# Changing a nanobody against a tetratricopeptide repeat protein

The starting design is a nanobody (VHH) that sits against the helices of a tetratricopeptide repeat protein from Thermoprotei.

Target: MEKNESLEEVKQLIDQGKTYYTEGKYSKAEIMYKQALEILKKKYGEHPDVVMVLKKLGLVYEDQGKHFDAENAYKQAQEILRKYSRSGSS

Starting design: DVQLVESGGGVVQPGGSLRLSCVASGYTVRGNRFGWYRQAPGKEREKVAHIKEGGGTEYADSAKGRFTISRDESKNTVYLQMNSLRPEDTAAYYCRALVLGRIKFYWGQGTLVTVSS

Folding the sequences together gives this model.
């Protein structure tokens, strides 16, 4: 039960981030997605949602014109996916 | 492989117009994201405009009302129509793509735009 509270907080942050992103409030969306990412990495490691949040954050950076940050977010997502492929999940 | 090739740059007088083209190969422009960036001498590269996978567009304040980003799926090309050009628009202009299925960004080689009387 306690472990699901952290995942519920992550879902709420992602939902808030999506709302801000849709409204064009990219700086606020960035904050929400960074907080969700921090929780996921700290408590759950390479949770499947880490890749999803990194991709959302990369789009936020791209739309802000922060092209280096966008590329970095996508590189991290690719590295996580590569690890899963190398460990035989594919 | 994915490639982006820009064209349409040149020298133009203030108040003039240019249309930049970015031809994509190795993937379709439909359903992907594209942007135009520019870099003036001694300055950082900055976004000018983008077009989202759903067709929504967004412009930097310096470009609003003067520039229009669009795409033509039949020619696999993204355009930047630049009107009412000013000397401060002088820069190298770069096409940039996010290919969503590859989780990767791509840059074109750039095309030079000089606005000078």

Every structure and every verdict on binding here is computed, not measured. Numbering runs sequentially along each chain and follows no antibody scheme.

The binder's Arg33 and Lys52 form salt bridges with target Asp63, and its Arg96 pairs with target Glu62 and Glu71. Hydrophobic CDR3 side chains gather around target Tyr74, while the framework rests against target Gly65 and His67. Each round changes the incumbent, the best binder design so far.

## Round 1: R33I

Binder Arg33, in CDR1, pairs with target Asp63, hydrogen-bonds to Tyr21 and lies against Leu59. Is the R33I variant predicted to be the better binder?

Result: No, predicted far worse, and the starting design stays. The variant cannot be placed reliably on the target. Short, branched isoleucine probably gives up arginine's polar contacts without reaching far enough to replace them.

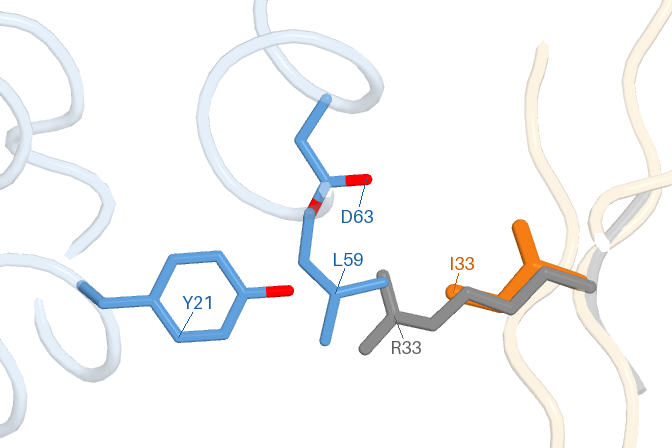
R33I laid onto the earlier design's pose, with the old side chain gray, the new one orange, and target Tyr21, Leu59 and Asp63 blue. The close-ups each come from a single predicted structure, whose polar contacts are dashed; only those that persist from model to model count as bonds in the text.

## Round 2: R96Y

Binder Arg96, in CDR3, bridges target Glu62 and Glu71 and hydrogen-bonds to the His67 backbone. Is R96Y expected to bind more tightly or more loosely than the incumbent?

Result: More loosely, by prediction, so it is dropped. No dependable binding arrangement emerges. Neutral tyrosine presumably cannot balance the glutamates' charge.

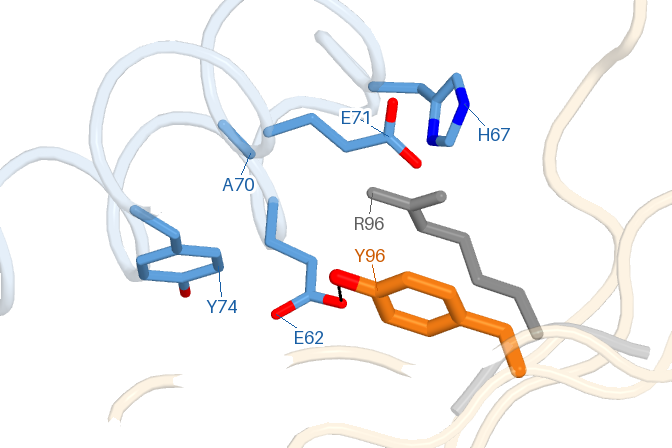
R96Y beside target Glu62, His67, Glu71 and Tyr74.

## Round 3: V99D

Binder Val99, in CDR3, makes no lasting contact with the target. Does V99D leave predicted binding intact?

Result: Yes, and the prediction improves, so V99D is carried forward. Asp99 also stays off the target, but binder Leu98 now meets target Glu62 and binder Leu100 meets target Tyr74. Binder Arg96 loses its hydrogen bond to target His67. The benefit may be indirect, arising from how the loop settles.

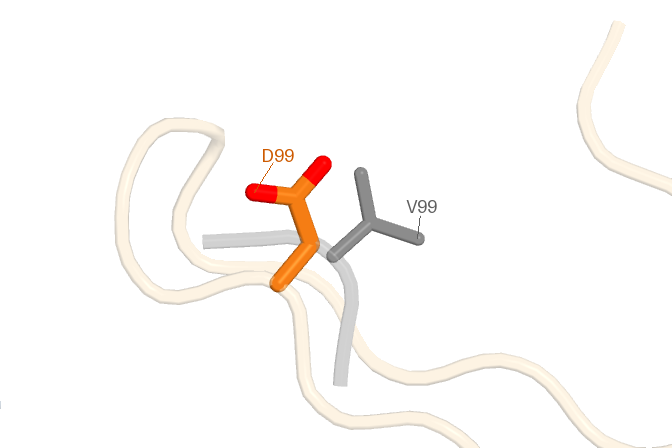
V99D, with no target residue close enough to draw.

## Round 4: F105V

In the incumbent's CDR3, Phe105 rests against target Glu71 and Tyr74. Should someone ordering F105V expect better or worse binding?

Result: Better; predicted binding improves, and F105V is kept. Val105 touches the same residues. Binder Ile103 gains target Ala77, binder Leu100 moves from target Tyr74 to Lys55, and binder Glu58 nears the like-charged target Asp63. Binder Arg96 lies less snugly against target Glu62. A smaller side chain may let CDR3 seat more comfortably.

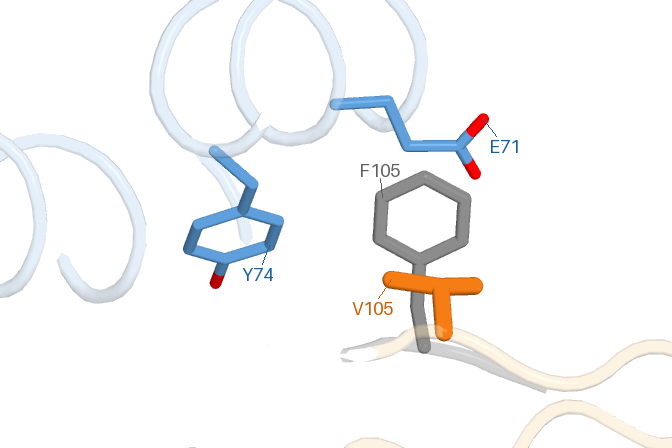
F105V beside target Glu71 and Tyr74.

## Round 5: R30S

Binder Arg30, in CDR1, has no regular partner on the target. Is R30S predicted to make the better binder?

Result: No, predicted comparable, and the incumbent stays. Serine finds no partner either, which likely explains the indifference.

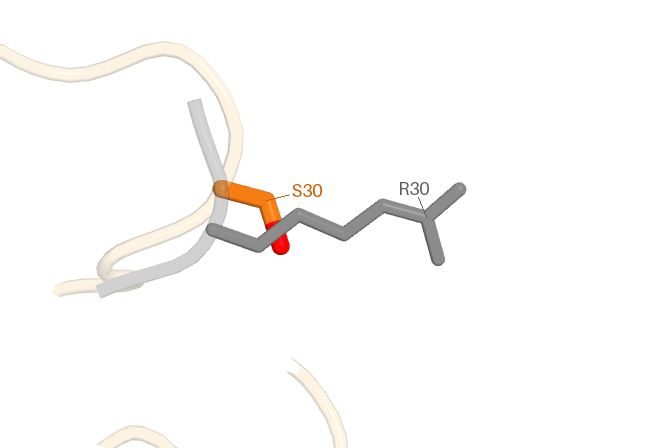
R30S, with no target residue near enough to show.

## Round 6: F34N, I103M and V105F

Binder Phe34, in CDR1, is off the interface. In CDR3, Ile103 touches target Lys55, Tyr74, Ala77 and Gln78, its backbone hydrogen-bonding to the last, and binder Val105 touches target Glu71 and Tyr74. Do F34N, I103M and V105F together tighten or loosen modelled binding?

Result: Neither; the variant is predicted to bind about as well and is not kept. Binder Met103 adds target Leu81 but loses the backbone bond, binder Phe105 adds target Glu62 and Ala70, and binder Asn34 stays clear. Nearby contacts shift both ways. Gains and losses may cancel, but the individual effects cannot be separated.

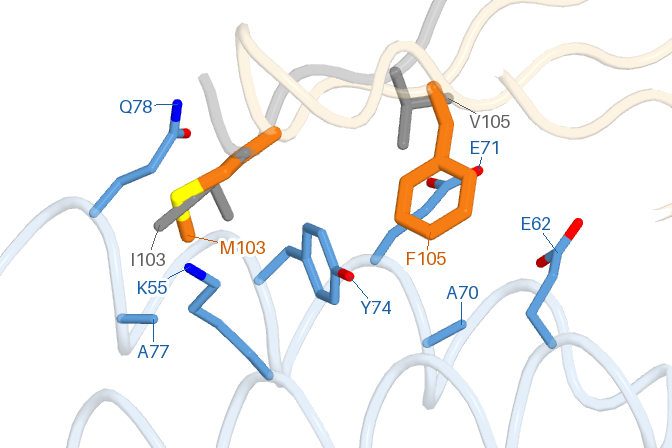
I103M and V105F among target Lys55, Glu62, Glu71, Tyr74 and Gln78.

## Round 7: L98K

Binder Leu98, in CDR3, nestles against target Glu62 and Tyr74. Does predicted binding survive L98K?

Result: No, it is severely impaired in the prediction, and Leu98 stays. The variant has no trustworthy placement. Despite the nearby glutamate, burying a charge beside the tyrosine ring probably costs too much.

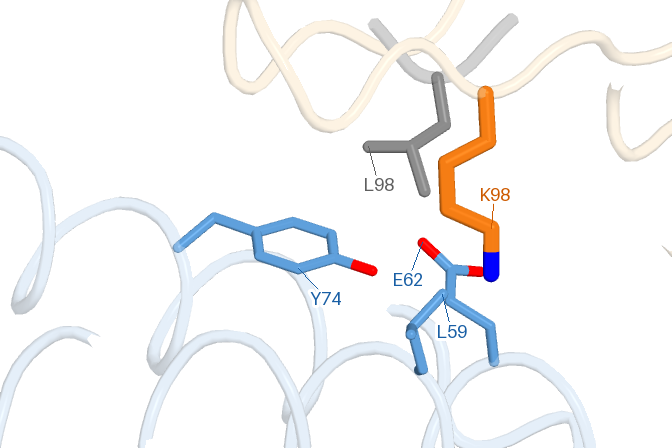
L98K beside target Leu59, Glu62 and Tyr74.

## Round 8: E58D

Binder Glu58, in CDR2, hydrogen-bonds to target Tyr26 and sits near the negative Asp63. Would E58D be expected to bind better or worse than the incumbent?

Result: Worse; predicted binding drops, and the change is discarded. Asp58 loses target Tyr26 and only grazes Asp63. Binder Lys47 loses its hydrogen bonds to the target backbone, and binder His50 leaves target Asp63. The shorter side chain seems to keep the unfavorable charge without the compensating bond.

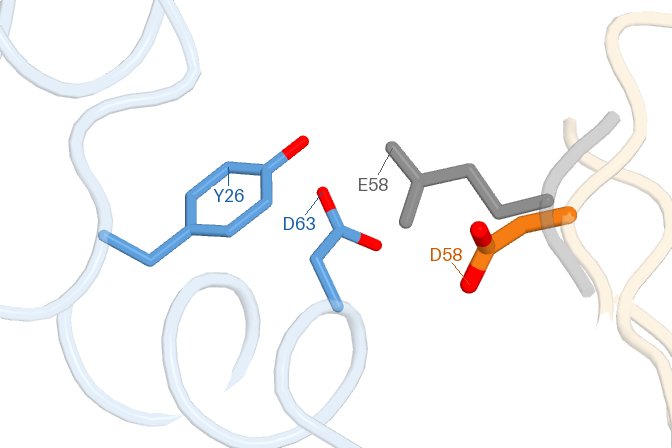
E58D beside target Tyr26 and Asp63.

## Round 9: R33H, E58K and R96K

Binder Arg33 pairs with target Asp63, binder Glu58 bonds to target Tyr26, and binder Arg96 bridges target Glu62 and Glu71. Is a variant with R33H, E58K and R96K predicted to be the better binder?

Result: No, predicted far worse, and the incumbent stands. No reliable complex is available to inspect. Replacing both arginines may disrupt the hold on the acidic patch, though no single change can be blamed.

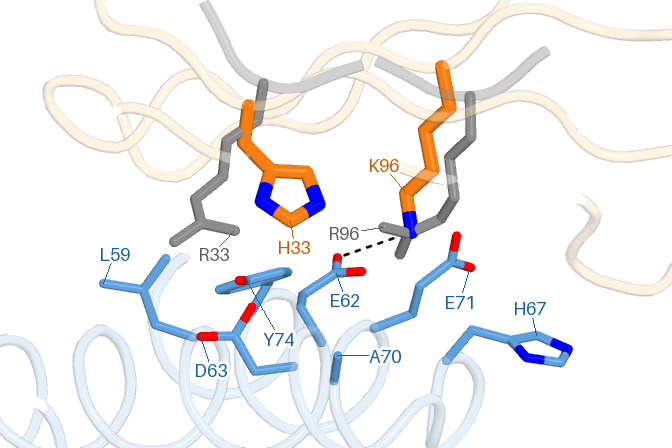
R96K and R33H near target Leu59, Glu62, Asp63, His67 and Glu71.

## Round 10: K104N

Binder Lys104, in CDR3, only brushes target Gln78. Is K104N computed to bind more tightly or more loosely?

Result: Neither; predicted binding is about the same, so Lys104 stays. Asn104 hydrogen-bonds to target Gln78, but such a bond may merely replace one to water.

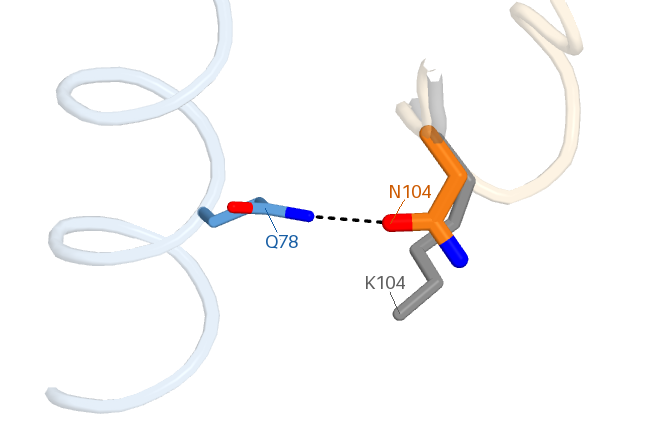
K104N beside target Gln78.

## Round 11: L100V, R102S and K104S

In CDR3, binder Leu100 lies against target Lys55 and Leu59. The backbone of binder Arg102 hydrogen-bonds to target Gln78, which binder Lys104 skims. Do L100V, R102S and K104S leave predicted binding intact?

Result: No, the prediction falls sharply, and none is kept. Val100 has no stable contact, and both serines only graze target Gln78. Lost packing and the lost backbone bond could each contribute.

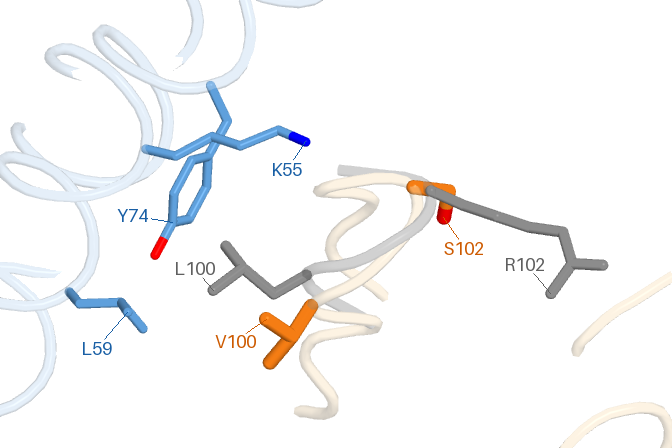
L100V and R102S near target Lys55, Leu59 and Tyr74.

## Round 12: R96F

Binder Arg96 still forms salt bridges with target Glu62 and Glu71. For someone weighing R96F, is the expected binding better or worse?

Result: Far worse in the prediction, so Arg96 stays. The variant finds no convincing position. As with tyrosine, an uncharged ring seems a poor match for this acidic spot.

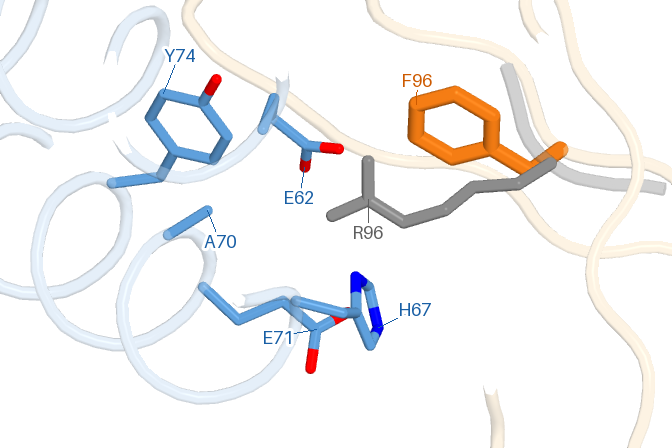
R96F beside target Glu62, His67, Glu71 and Tyr74.

## Round 13: R33W, E58N and I103F

Binder Arg33 contacts target Tyr21, Leu59 and Asp63, binder Glu58 bonds to target Tyr26, and binder Ile103 lies among target Lys55, Tyr74, Ala77 and Gln78. Are R33W, E58N and I103F together predicted to make a better binder?

Result: Yes, predicted better, and all three are carried forward. Trp33 leans on target Glu62, binder Asn58 hydrogen-bonds to target Asp63, and binder Lys52 takes over the bond to target Tyr21. Binder Phe103 gives up target Gln78 but reaches Val51 and Leu81. Relief of charge repulsion and broader aromatic packing are both plausible causes, though neither is isolated.

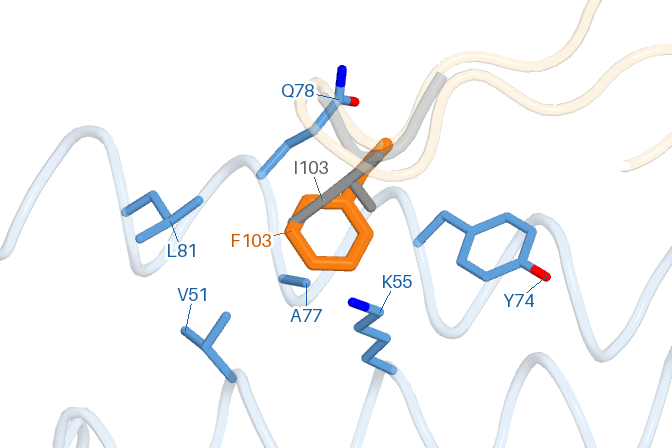
I103F among target Val51, Lys55, Tyr74, Ala77, Gln78 and Leu81.

## Round 14: F34N

Binder Phe34, next to Trp33 in CDR1, has no persistent target contact. Does F34N alone tighten or loosen predicted binding?

Result: It tightens predicted binding, giving a new incumbent. Asn34 stays off the target, but binder Trp33 and Phe103 gain target Leu59, and binder His50 gains target Glu62. Binder Leu100 leaves target Lys55 and Leu59, and binder Arg96 loses some packing against target Glu71. The effect looks indirect and may depend on the neighbors, since the round 6 combination containing F34N shows no gain.

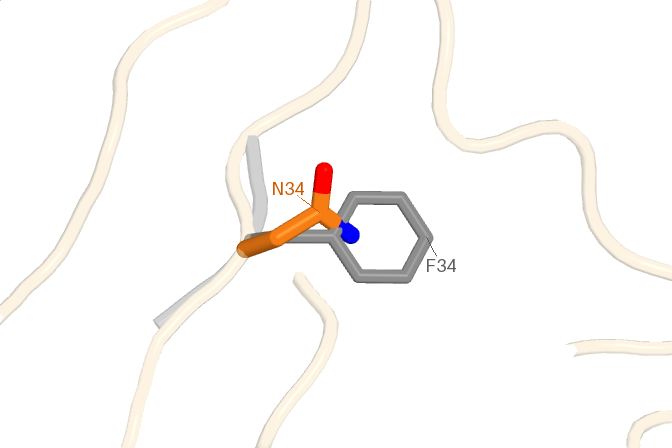
F34N, with no target residue within drawing range.

## Round 15: W33M

Binder Trp33 covers target Leu59 and Glu62. Does W33M preserve modelled binding?

Result: No, it impairs predicted binding, and Trp33 stays. Met33 touches only target Glu62. Binder Phe103 shifts from target Leu59 toward Val51, Ala77 and Leu81, while binder Arg96 and Leu98 lose packing against target His67 and Glu62, respectively. Flexible methionine probably fills this space less well than a broad ring.

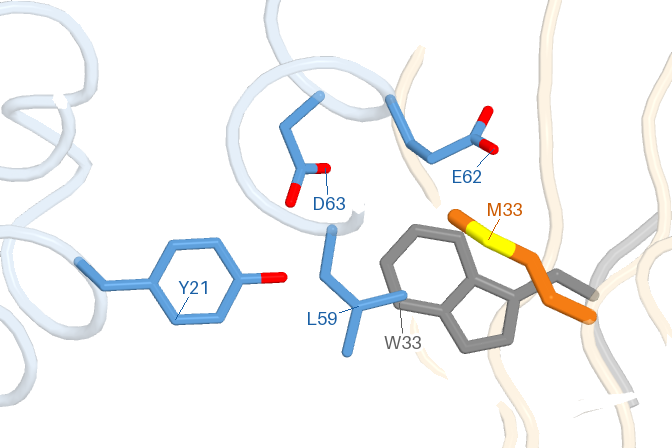
W33M beside target Tyr21, Leu59, Glu62 and Asp63.

## Round 16: F103Y

Binder Phe103 sits against target Lys55, Leu59 and Tyr74. Should anyone ordering F103Y expect better or worse binding?

Result: Neither, it is predicted to be about the same, and the incumbent stays. Tyr103 keeps the same partners, although binder Lys52 loses its bond to target Tyr21. The ring appears to matter more than the added hydroxyl.

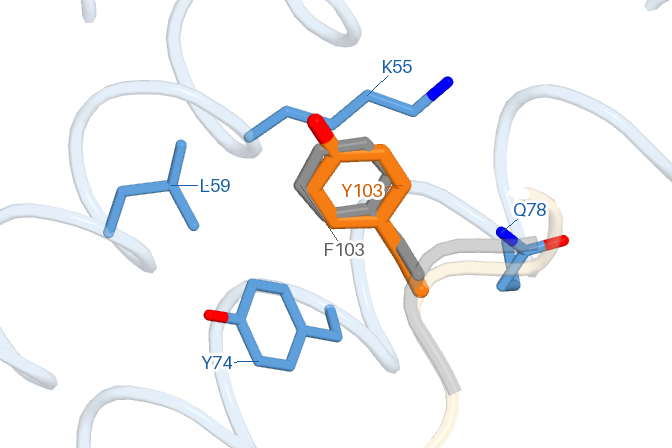
F103Y beside target Lys55, Leu59, Tyr74 and Gln78.

## Which design is best overall?

The round 14 design, carrying R33W, F34N, E58N, V99D, I103F and F105V, is predicted to bind far better than the start, with a confidently modelled interface.

Final design: DVQLVESGGGVVQPGGSLRLSCVASGYTVRGNWNGWYRQAPGKEREKVAHIKEGGGTNYADSAKGRFTISRDESKNTVYLQMNSLRPEDTAAYYCRALDLGRFKVYWGQGTLVTVSS

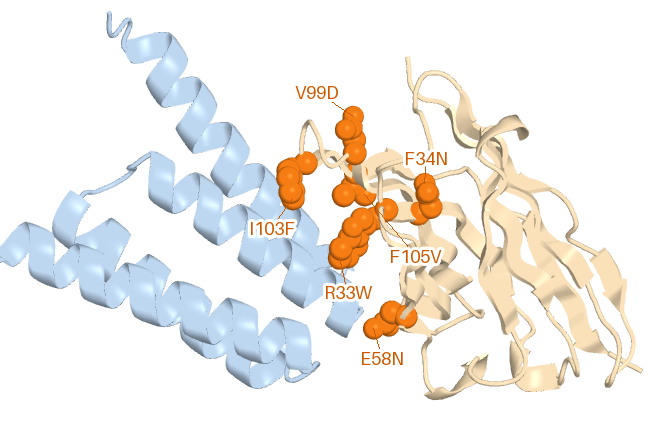
The whole final complex, with the target pale blue, the binder pale orange, and side chains that differ from the start as orange spheres.

## What does this target want from a binder?

The predictions favor positive charges and hydrogen-bond donors facing the target's acidic patch. Binder Arg96 bridges target Glu62 and Glu71, while binder His50, Lys52 and Asn58 surround target Asp63. The binder's framework residues Tyr37, Lys47 and Trp107 support the interface around target Gly65 and His67, though they go untested.

They also favor hydrophobic cover beside those charges: tryptophan at binder position 33 over target Leu59 and Glu62, and leucine at 98, phenylalanine or tyrosine at 103 and a compact valine at 105 around target Tyr74. Binder Asn34 and Asp99 appear to help without steady contacts of their own.

The predictions argue against aromatic rings at binder position 96, lysine at 98, isoleucine or methionine at 33, aspartate at 58, and shortening the side chains at 100, 102 and 104 together.